# Editing a minibinder against a cyanobacterial thioesterase

The target was a 4-hydroxybenzoyl-CoA thioesterase family protein from Cyanophyceae: MQASREQKRPLEIELSFPVQTYDIDFAGIVSNIVYIRWLEDLRLALAAPYFPVQKMLENGVAPLLVKTAIEYKQPINIFDKPTGKIWMSKMKSLKWMIDAEIIVAGKVAAIAQQSGCFIALSTRRPVPIPAELSQAYLAQQ

The starting binder had 69 residues: MAELENYVPTDEEMEELFPLFSPENSREFIRLLFAERRAAGGDVSEEAFDRAFRKAFVPVLIRVLAERQ

Predicted complex (target, then binder):
Amino acid sequence: MQASREQKRPLEIELSFPVQTYDIDFAGIVSNIVYIRWLEDLRLALAAPYFPVQKMLENGVAPLLVKTAIEYKQPINIFDKPTGKIWMSKMKSLKWMIDAEIIVAGKVAAIAQQSGCFIALSTRRPVPIPAELSQAYLAQQ
Amino acid sequence: MAELENYVPTDEEMEELFPLFSPENSREFIRLLFAERRAAGGDVSEEAFDRAFRKAFVPVLIRVLAERQ
């Protein structure tokens, strides 16, 4: 069976996203832009145990997001209680890819993939993924 | 060399060579990376990202090596 690793979710975390009135567009559902903010929250939470923002700033590096792909499967309204799950679906020495799900009442309301690398803030030079993240990824594969 | 035009670098090789890039070289690499990512369109595969990364890297490396001669 070729599927031995497709269900592993390295570095997986989950966040709750309380829906606020300012998240709702005129159509009465969560604005598509809000999902982008939720994905950023998830990425930072995924990294936080190993390489939090403070450490990124101290080391002068940051993730550079190159691609986001989102599929909206069900609208989310103000009464829903969405959660988000994110995990590192692939990591190499320079490149990272994450998968994410937004879940409402046990059903997937949206799915996303994002990819990128890390750069030095001063030069914008691509740098290796921080060892703290890569070691954690390898330990959980 | 003709081999450089057909060079398919590994991540490890790029990691070793990126320190040669000036800030200007790095900015150009990022510009090309975004352009190559756009050319891949909706293909979210690892292979498409790897290809975009390499296609952005090689032209900049050629410039860097020419600057050092």

On the target, the site comprised strands carrying Leu64, Val66, Lys67, Lys90, Met97 and Ser115 to Cys117, plus two loop segments, Lys92 to Lys95 and Thr123 to Pro128. The binder met it with three helices.

All structures and effects on binding here were computed, not measured. Each mutant was built on the baseline, meaning the best design up to that point. Edited residues always belong to the binder, and their contact partners to the target.

## D11E, E15Y and I30V

In helix 1, Asp11 lay against target Lys92 and formed a salt bridge with Lys95, while Glu15 touched Leu94 and Pro128. Ile30 in helix 2 contacted Leu64 and Arg124. With these edits, predicted association deteriorated sharply.

Glu11 added hydrogen bonds to Ser93 and Leu94, and Tyr15 kept the same partners. However, the shorter Val30 no longer reached Arg124, and binder Met14 left Leu94. No single edit could be blamed.

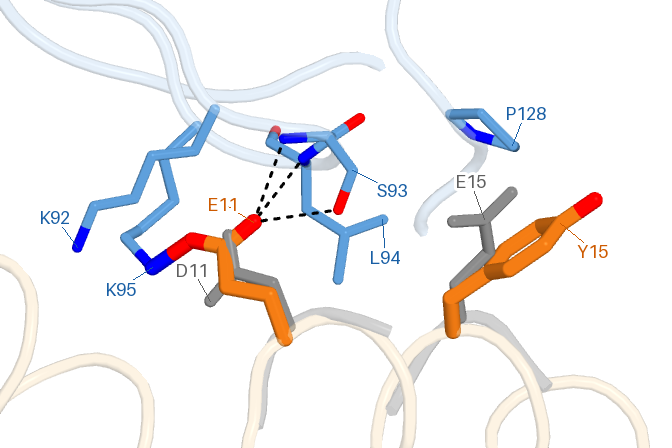
D11E and E15Y near target Lys92 to Lys95 and Pro128, with old side chains gray, new ones orange and target residues blue. Each close-up shows one of several predicted models, with close polar atoms joined by dashes; the description keeps to bonds found in a majority of the models.

## R27D and V44A

Arg27 in helix 2 only grazed target Arg124, and the loop residue Val44 rested on Gln113. In this mutant, modelled recognition improved, making it the baseline.

Asp27 packed against Arg124 and formed a salt bridge, while Ala44 made only glancing contacts. Replacing a like charge with an opposite one plausibly helped, though neither edit was tested alone.

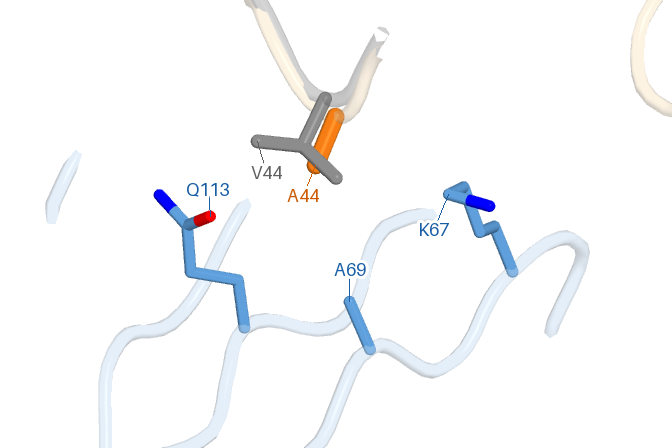
V44A beside target Lys67, Ala69 and Gln113.

## F34I

Phe34 in helix 2 covered target Leu64 and Val66. The predicted result was a setback.

Ile34 made no lasting contact, although binder Phe49 picked up Met97. Isoleucine is hydrophobic too, but probably lacked the ring's reach across this strand.

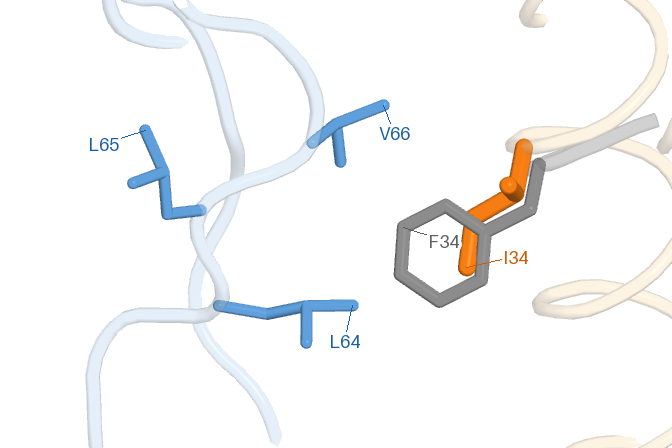
F34I beside target Leu64, Leu65 and Val66.

## D27E, G42L and E46H

Asp27 paired with target Arg124, Gly42 in the loop brushed Lys67, and Glu46 in helix 3 lay on Lys90 and Met97. Computed association became much weaker.

Glu27 kept the salt bridge, His46 kept the packing, and Leu42 found no stable partner. Binder Arg54 now sat near the like-charged Lys95. That repulsion, or losing an acid near the lysines, may have contributed.

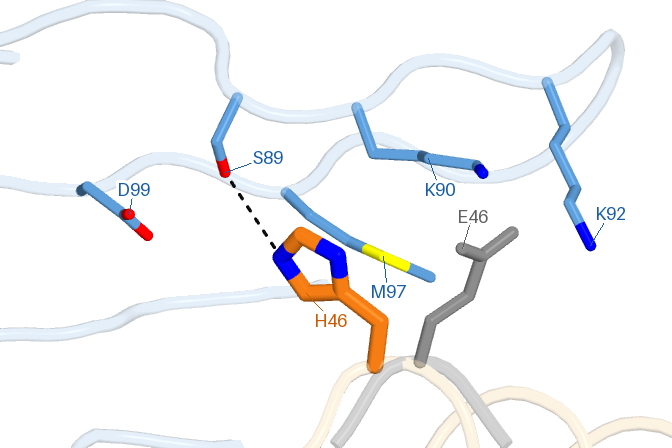
E46H among target Lys90, Lys92 and Met97.

## F18Y and D50W

Phe18 in helix 1 packed against target Leu94 and Pro126, with a backbone hydrogen bond to Arg125. Asp50 in helix 3 bridged Lys92 and Lys95. Predicted recognition was far poorer than in the baseline.

The binder could not be placed reliably. Tryptophan cannot make Asp50's salt bridges, and tyrosine's hydroxyl may have suited the nonpolar patch poorly.

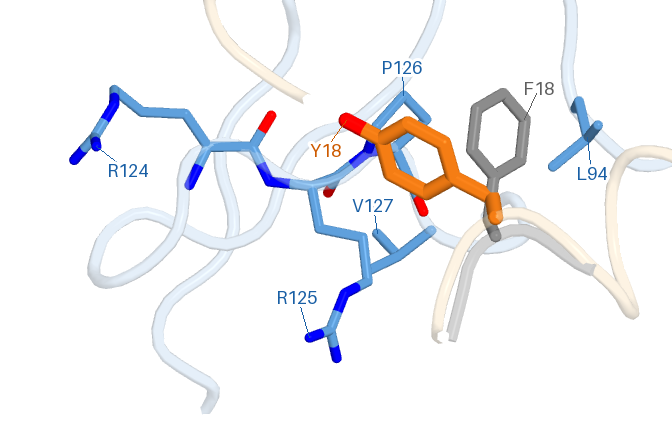
F18Y overlaid on the baseline pose, near target Leu94, Arg125 and Pro126.

## D27H, F29M and E46K

Asp27 held target Arg124, Phe29 in helix 2 rested on Pro126, and Glu46 touched Lys90 and Met97. Together, these edits were a major predicted setback.

No trustworthy complex emerged. Removing two acids and adding a lysine probably clashed with this basic surface, though losing the ring could also have mattered.

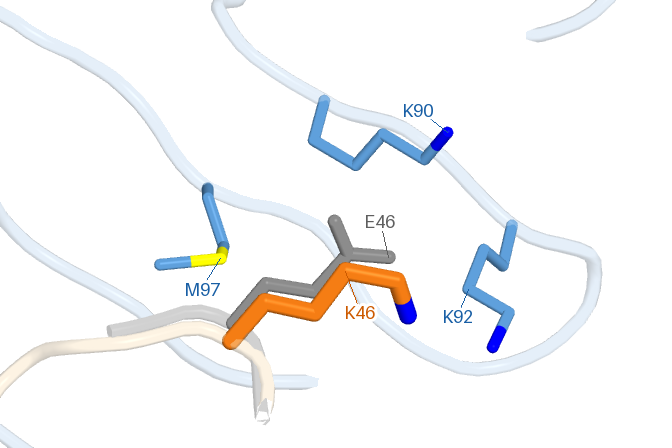
E46K overlaid on the baseline pose, near target Lys90, Lys92 and Met97.

## D11E

Asp11 still touched target Lys92 and paired with Lys95. With D11E alone, predicted association improved, and the edit was carried forward.

Glu11 kept the salt bridge, packed along Lys92 to Leu94, and hydrogen-bonded to the backbone of Leu94 and Lys95. Binder Glu15 also bonded to Ser93, although Met14 left Leu94. The extra methylene apparently let the carboxylate reach the loop backbone. In hindsight, the first mutant probably suffered from E15Y, I30V or both.

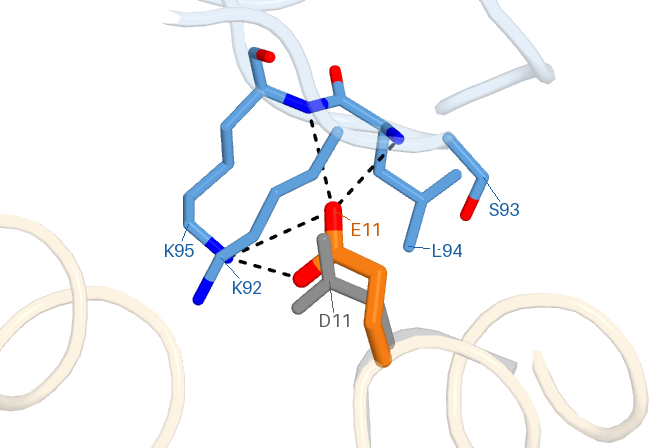
D11E against target Lys92, Ser93, Leu94 and Lys95.

## E11A

Glu11 now gripped the target's Lys92 to Lys95 loop. In the alanine mutant, modelled recognition was much poorer.

Ala11 only skimmed Ser93 and Leu94. Binder Met14 regained Leu94, but Ile30 lost Arg124 and Ala44 lost Lys67. A methyl group offers neither charge nor hydrogen bonds, which likely explained the drop.

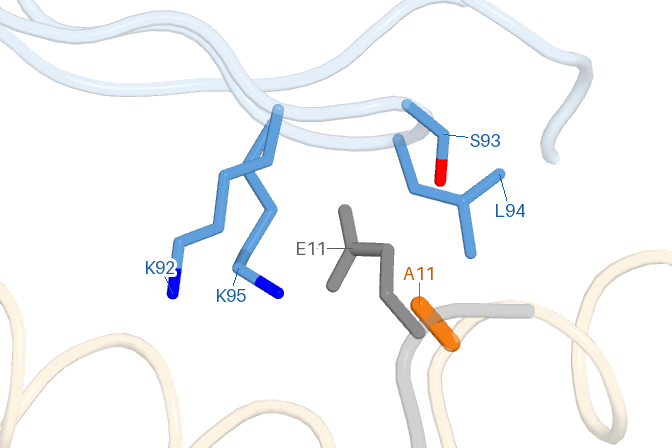
E11A beside the target loop from Lys92 to Lys95.

## F53M

Phe53 in helix 3 sat against target Leu94, Lys95 and Cys117. The computed verdict was a large setback.

Met53 had no persistent contact, and the binder also lost its Glu46 salt bridge to Lys92 and its Phe49 packing on Met97. A flexible chain seemed a poor substitute for a flat, rigid ring.

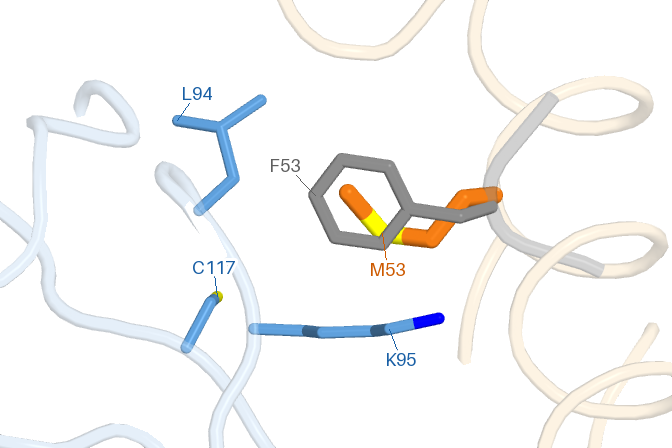
F53M beside target Leu94, Lys95 and Cys117.

## E11W and F53Q

Glu11 and Phe53 both contacted target Leu94 and Lys95. With both replaced, predicted association fell steeply.

The mutant had no dependable pose. It lacked the acid and the ring, each already costly to lose alone.

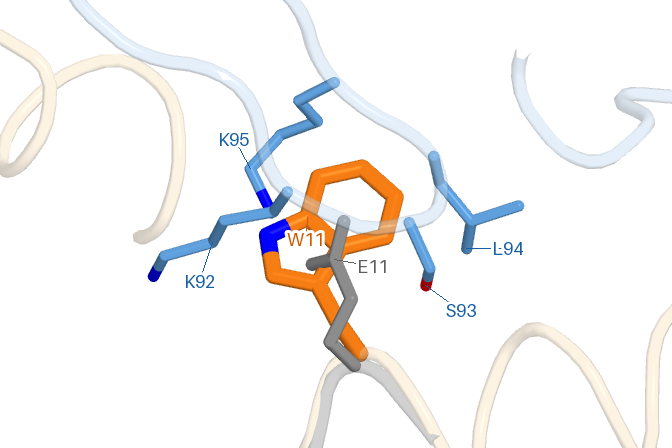
E11W overlaid on the baseline pose, near target Lys92 to Lys95.

## L33H and F49Y

Leu33 in helix 2 touched target Val66, while Phe49 in helix 3 lay across Lys95, Met97, Ser115 and Gly116. Modelled recognition was far below the baseline's.

The binder's position became uncertain. Both edits put polar groups into packing positions, where shedding water may have been too costly.

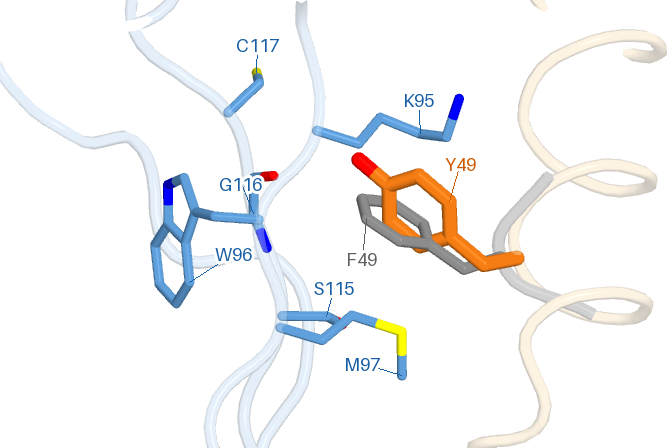
F49Y overlaid on the baseline pose, near target Lys95, Met97, Ser115 and Gly116.

## F53E

Phe53 again started against target Leu94, Lys95 and Cys117. This edit was a severe predicted setback.

No convincing binding mode remained. Despite the nearby lysine, an acid did not suit this spot, presumably because the ring had packed against Leu94 and the lysine's hydrocarbon stem.

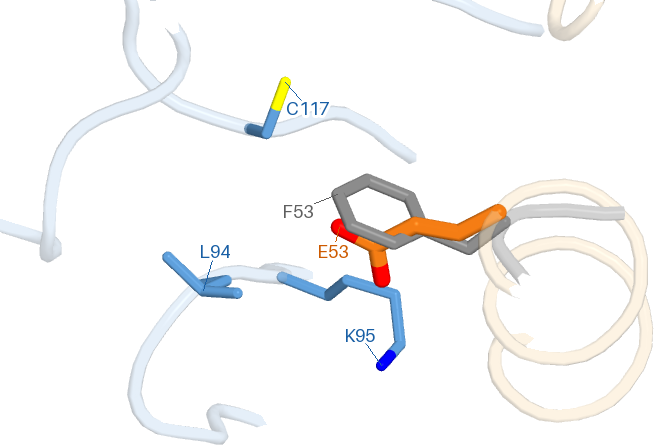
F53E overlaid on the baseline pose, near target Leu94, Lys95 and Cys117.

## P19E, R37A and A66R

Pro19 in helix 1 hardly reached target Arg125. Arg37 in helix 2 packed on Val66 and Lys67, close to the latter's positive charge. Binder Ala66 in helix 3 had no regular partner. Predicted association improved, and all three edits entered the baseline.

Glu19 formed a salt bridge with Arg125, Ala37 made a backbone hydrogen bond to Lys67, and Arg66 stayed out of the interface. Gaining a charge pair and relieving a repulsion both made sense, but their shares could not be separated.

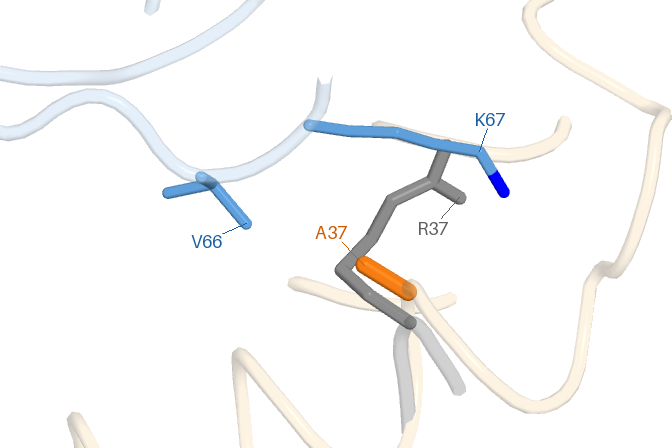
R37A beside target Val66 and Lys67.

## M1L

Met1, at the binder's N-terminus, had no consistent target contact. In the M1L mutant, computed recognition was much poorer.

The binder adopted a different pose, with Leu1 against target Gly60. The contacts did not explain why so mild an edit had such an effect.

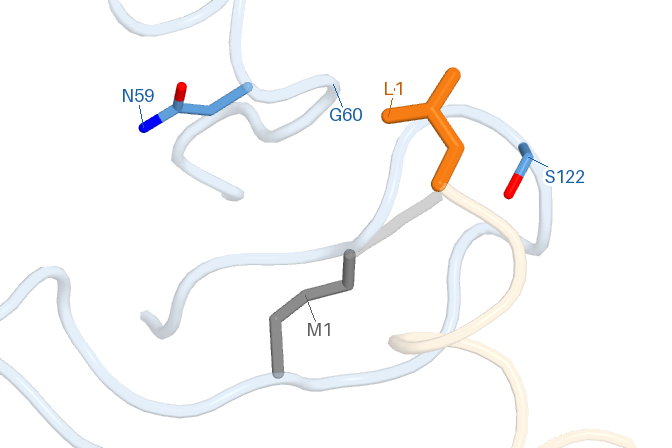
M1L with the two binders superimposed, near target Asn59, Gly60 and Ser122.

## F21I, P23D and F34R

The loop residue Phe21 made a backbone hydrogen bond to target Arg125. In helix 2, Pro23 touched Thr123, and Phe34 covered Leu64 and Val66. The predicted outcome was a large step backward.

No reliable pose was found. Arginine on a hydrophobic patch near Lys67 was a reasonable suspect, though the other edits were not isolated.

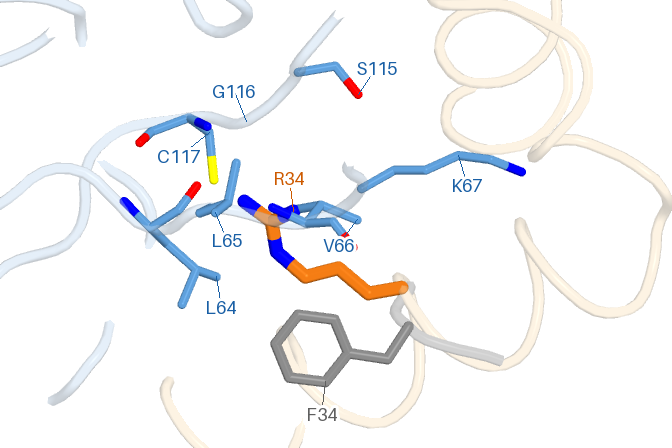
F34R overlaid on the baseline pose, near target Leu64, Val66 and Lys67.

## E11Y, D27M and F53Y

Glu11 bound the target's Lys92 to Lys95 loop, Asp27 paired with Arg124, and Phe53 contacted Leu94, Lys95 and Cys117. Modelled association deteriorated badly.

The complex could not be modelled with confidence. Two salt-bridging acids were gone, so this said little about whether position 53 could tolerate tyrosine.

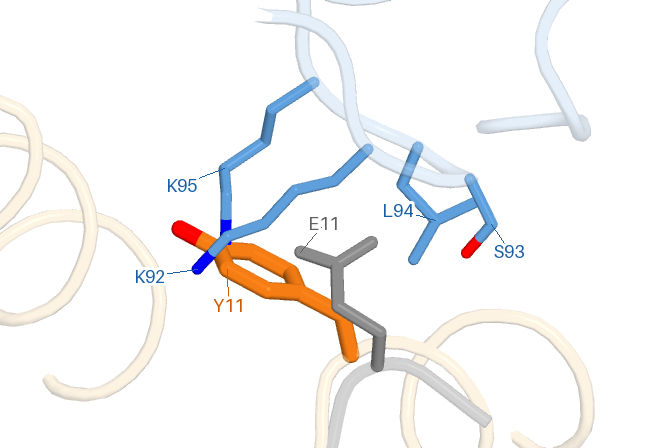
E11Y overlaid on the baseline pose, near target Lys92 to Lys95.

## I30L, F34W and E46R

Ile30 touched target Leu64 and Arg124, and Phe34 touched Leu64 and Val66. Glu46 lay on Met97 and bridged Lys90 and Lys92. Predicted recognition was far poorer.

The pose changed, leaving all three new residues without stable contacts. Charge reversal beside two lysines may have combined with a poorer fit over Leu64.

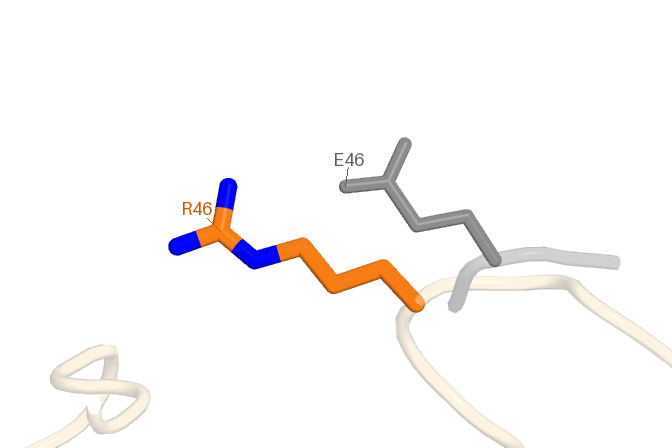
E46R with the two binders superimposed.

## V8N

Val8, in the loop before helix 1, had no lasting target contact. Computationally this was a roughly neutral change, and the baseline kept valine.

Asn8 also stayed clear of the target, which probably explained the tolerance. Packing on target Arg124 passed from binder Asp27 to Ser26.

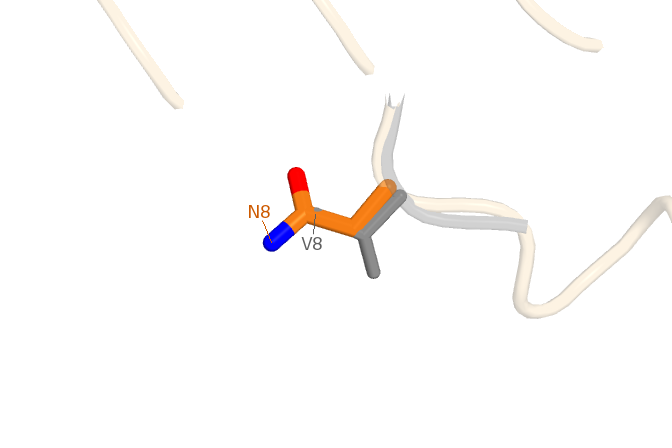
V8N, with no target residue close enough to draw.

## E11V, E15D and F18W

Along helix 1, Glu11 held the target's Lys92 to Lys95 loop, Glu15 touched Leu94 and Pro128, and Phe18 touched Leu94, Arg125 and Pro126. Predicted association dropped heavily.

Val11 lost its hold, Asp15 hydrogen-bonded to Ser93, and Trp18 lay along Arg125 to Pro128. None of them packed on Leu94, nor did binder Met14. Uncovering that leucine and losing the Glu11 carboxylate probably outweighed the new contacts.

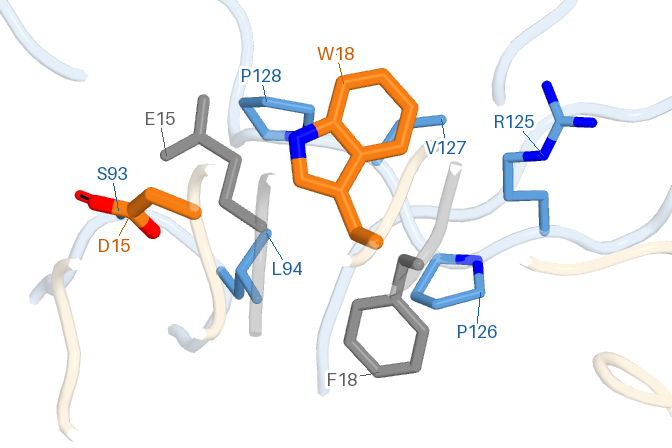
F18W and E15D near target Ser93, Leu94 and Arg125 to Pro128.

## The final design

The best design carried D11E, P19E, R27D, R37A, V44A and A66R: MAELENYVPTEEEMEELFELFSPENSDEFIRLLFAEARAAGGDASEEAFDRAFRKAFVPVLIRVLRERQ

Its predicted binding was far better than the starting binder's, and its interface was modelled with confidence.

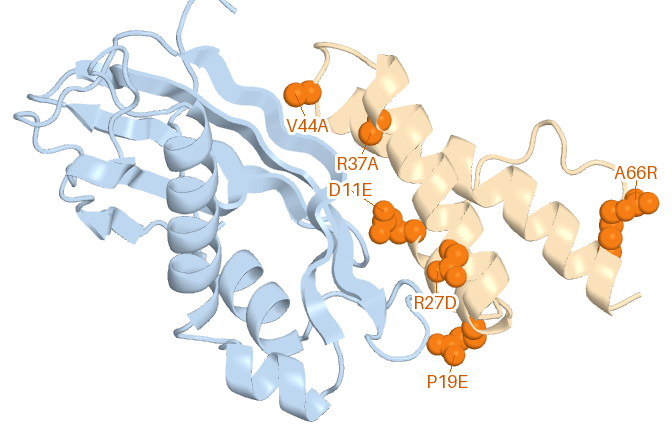
The final complex, with the target pale blue, the binder pale orange and side chains differing from the start as orange spheres.

## What this target wants from a binder

The predictions favored acids facing the target's basic residues. The clearest case was binder position 11, where glutamate reached both Lys95 and the loop backbone, beating aspartate and, by a wide margin, alanine. Glu19 paired with target Arg125, Asp27 with Arg124, Glu46 with Lys90 and Lys92, and Asp50 with Lys92 and Lys95, although these were only edited in combinations.

They also favored phenylalanine at binder position 53, against Leu94, Lys95 and Cys117, and at 34, over Leu64 and Val66. Binder Phe18, Phe29, Ile30, Leu33 and Phe49 supplied further nonpolar packing, with less direct evidence for each.

On these predictions, avoid removing the acid at 11, trading the rings at 34 or 53 for aliphatic chains, or putting polar groups on the hydrophobic patches. Positive charges facing target Lys67, Lys90, Lys92, Lys95 or Arg124 also looked unfavorable.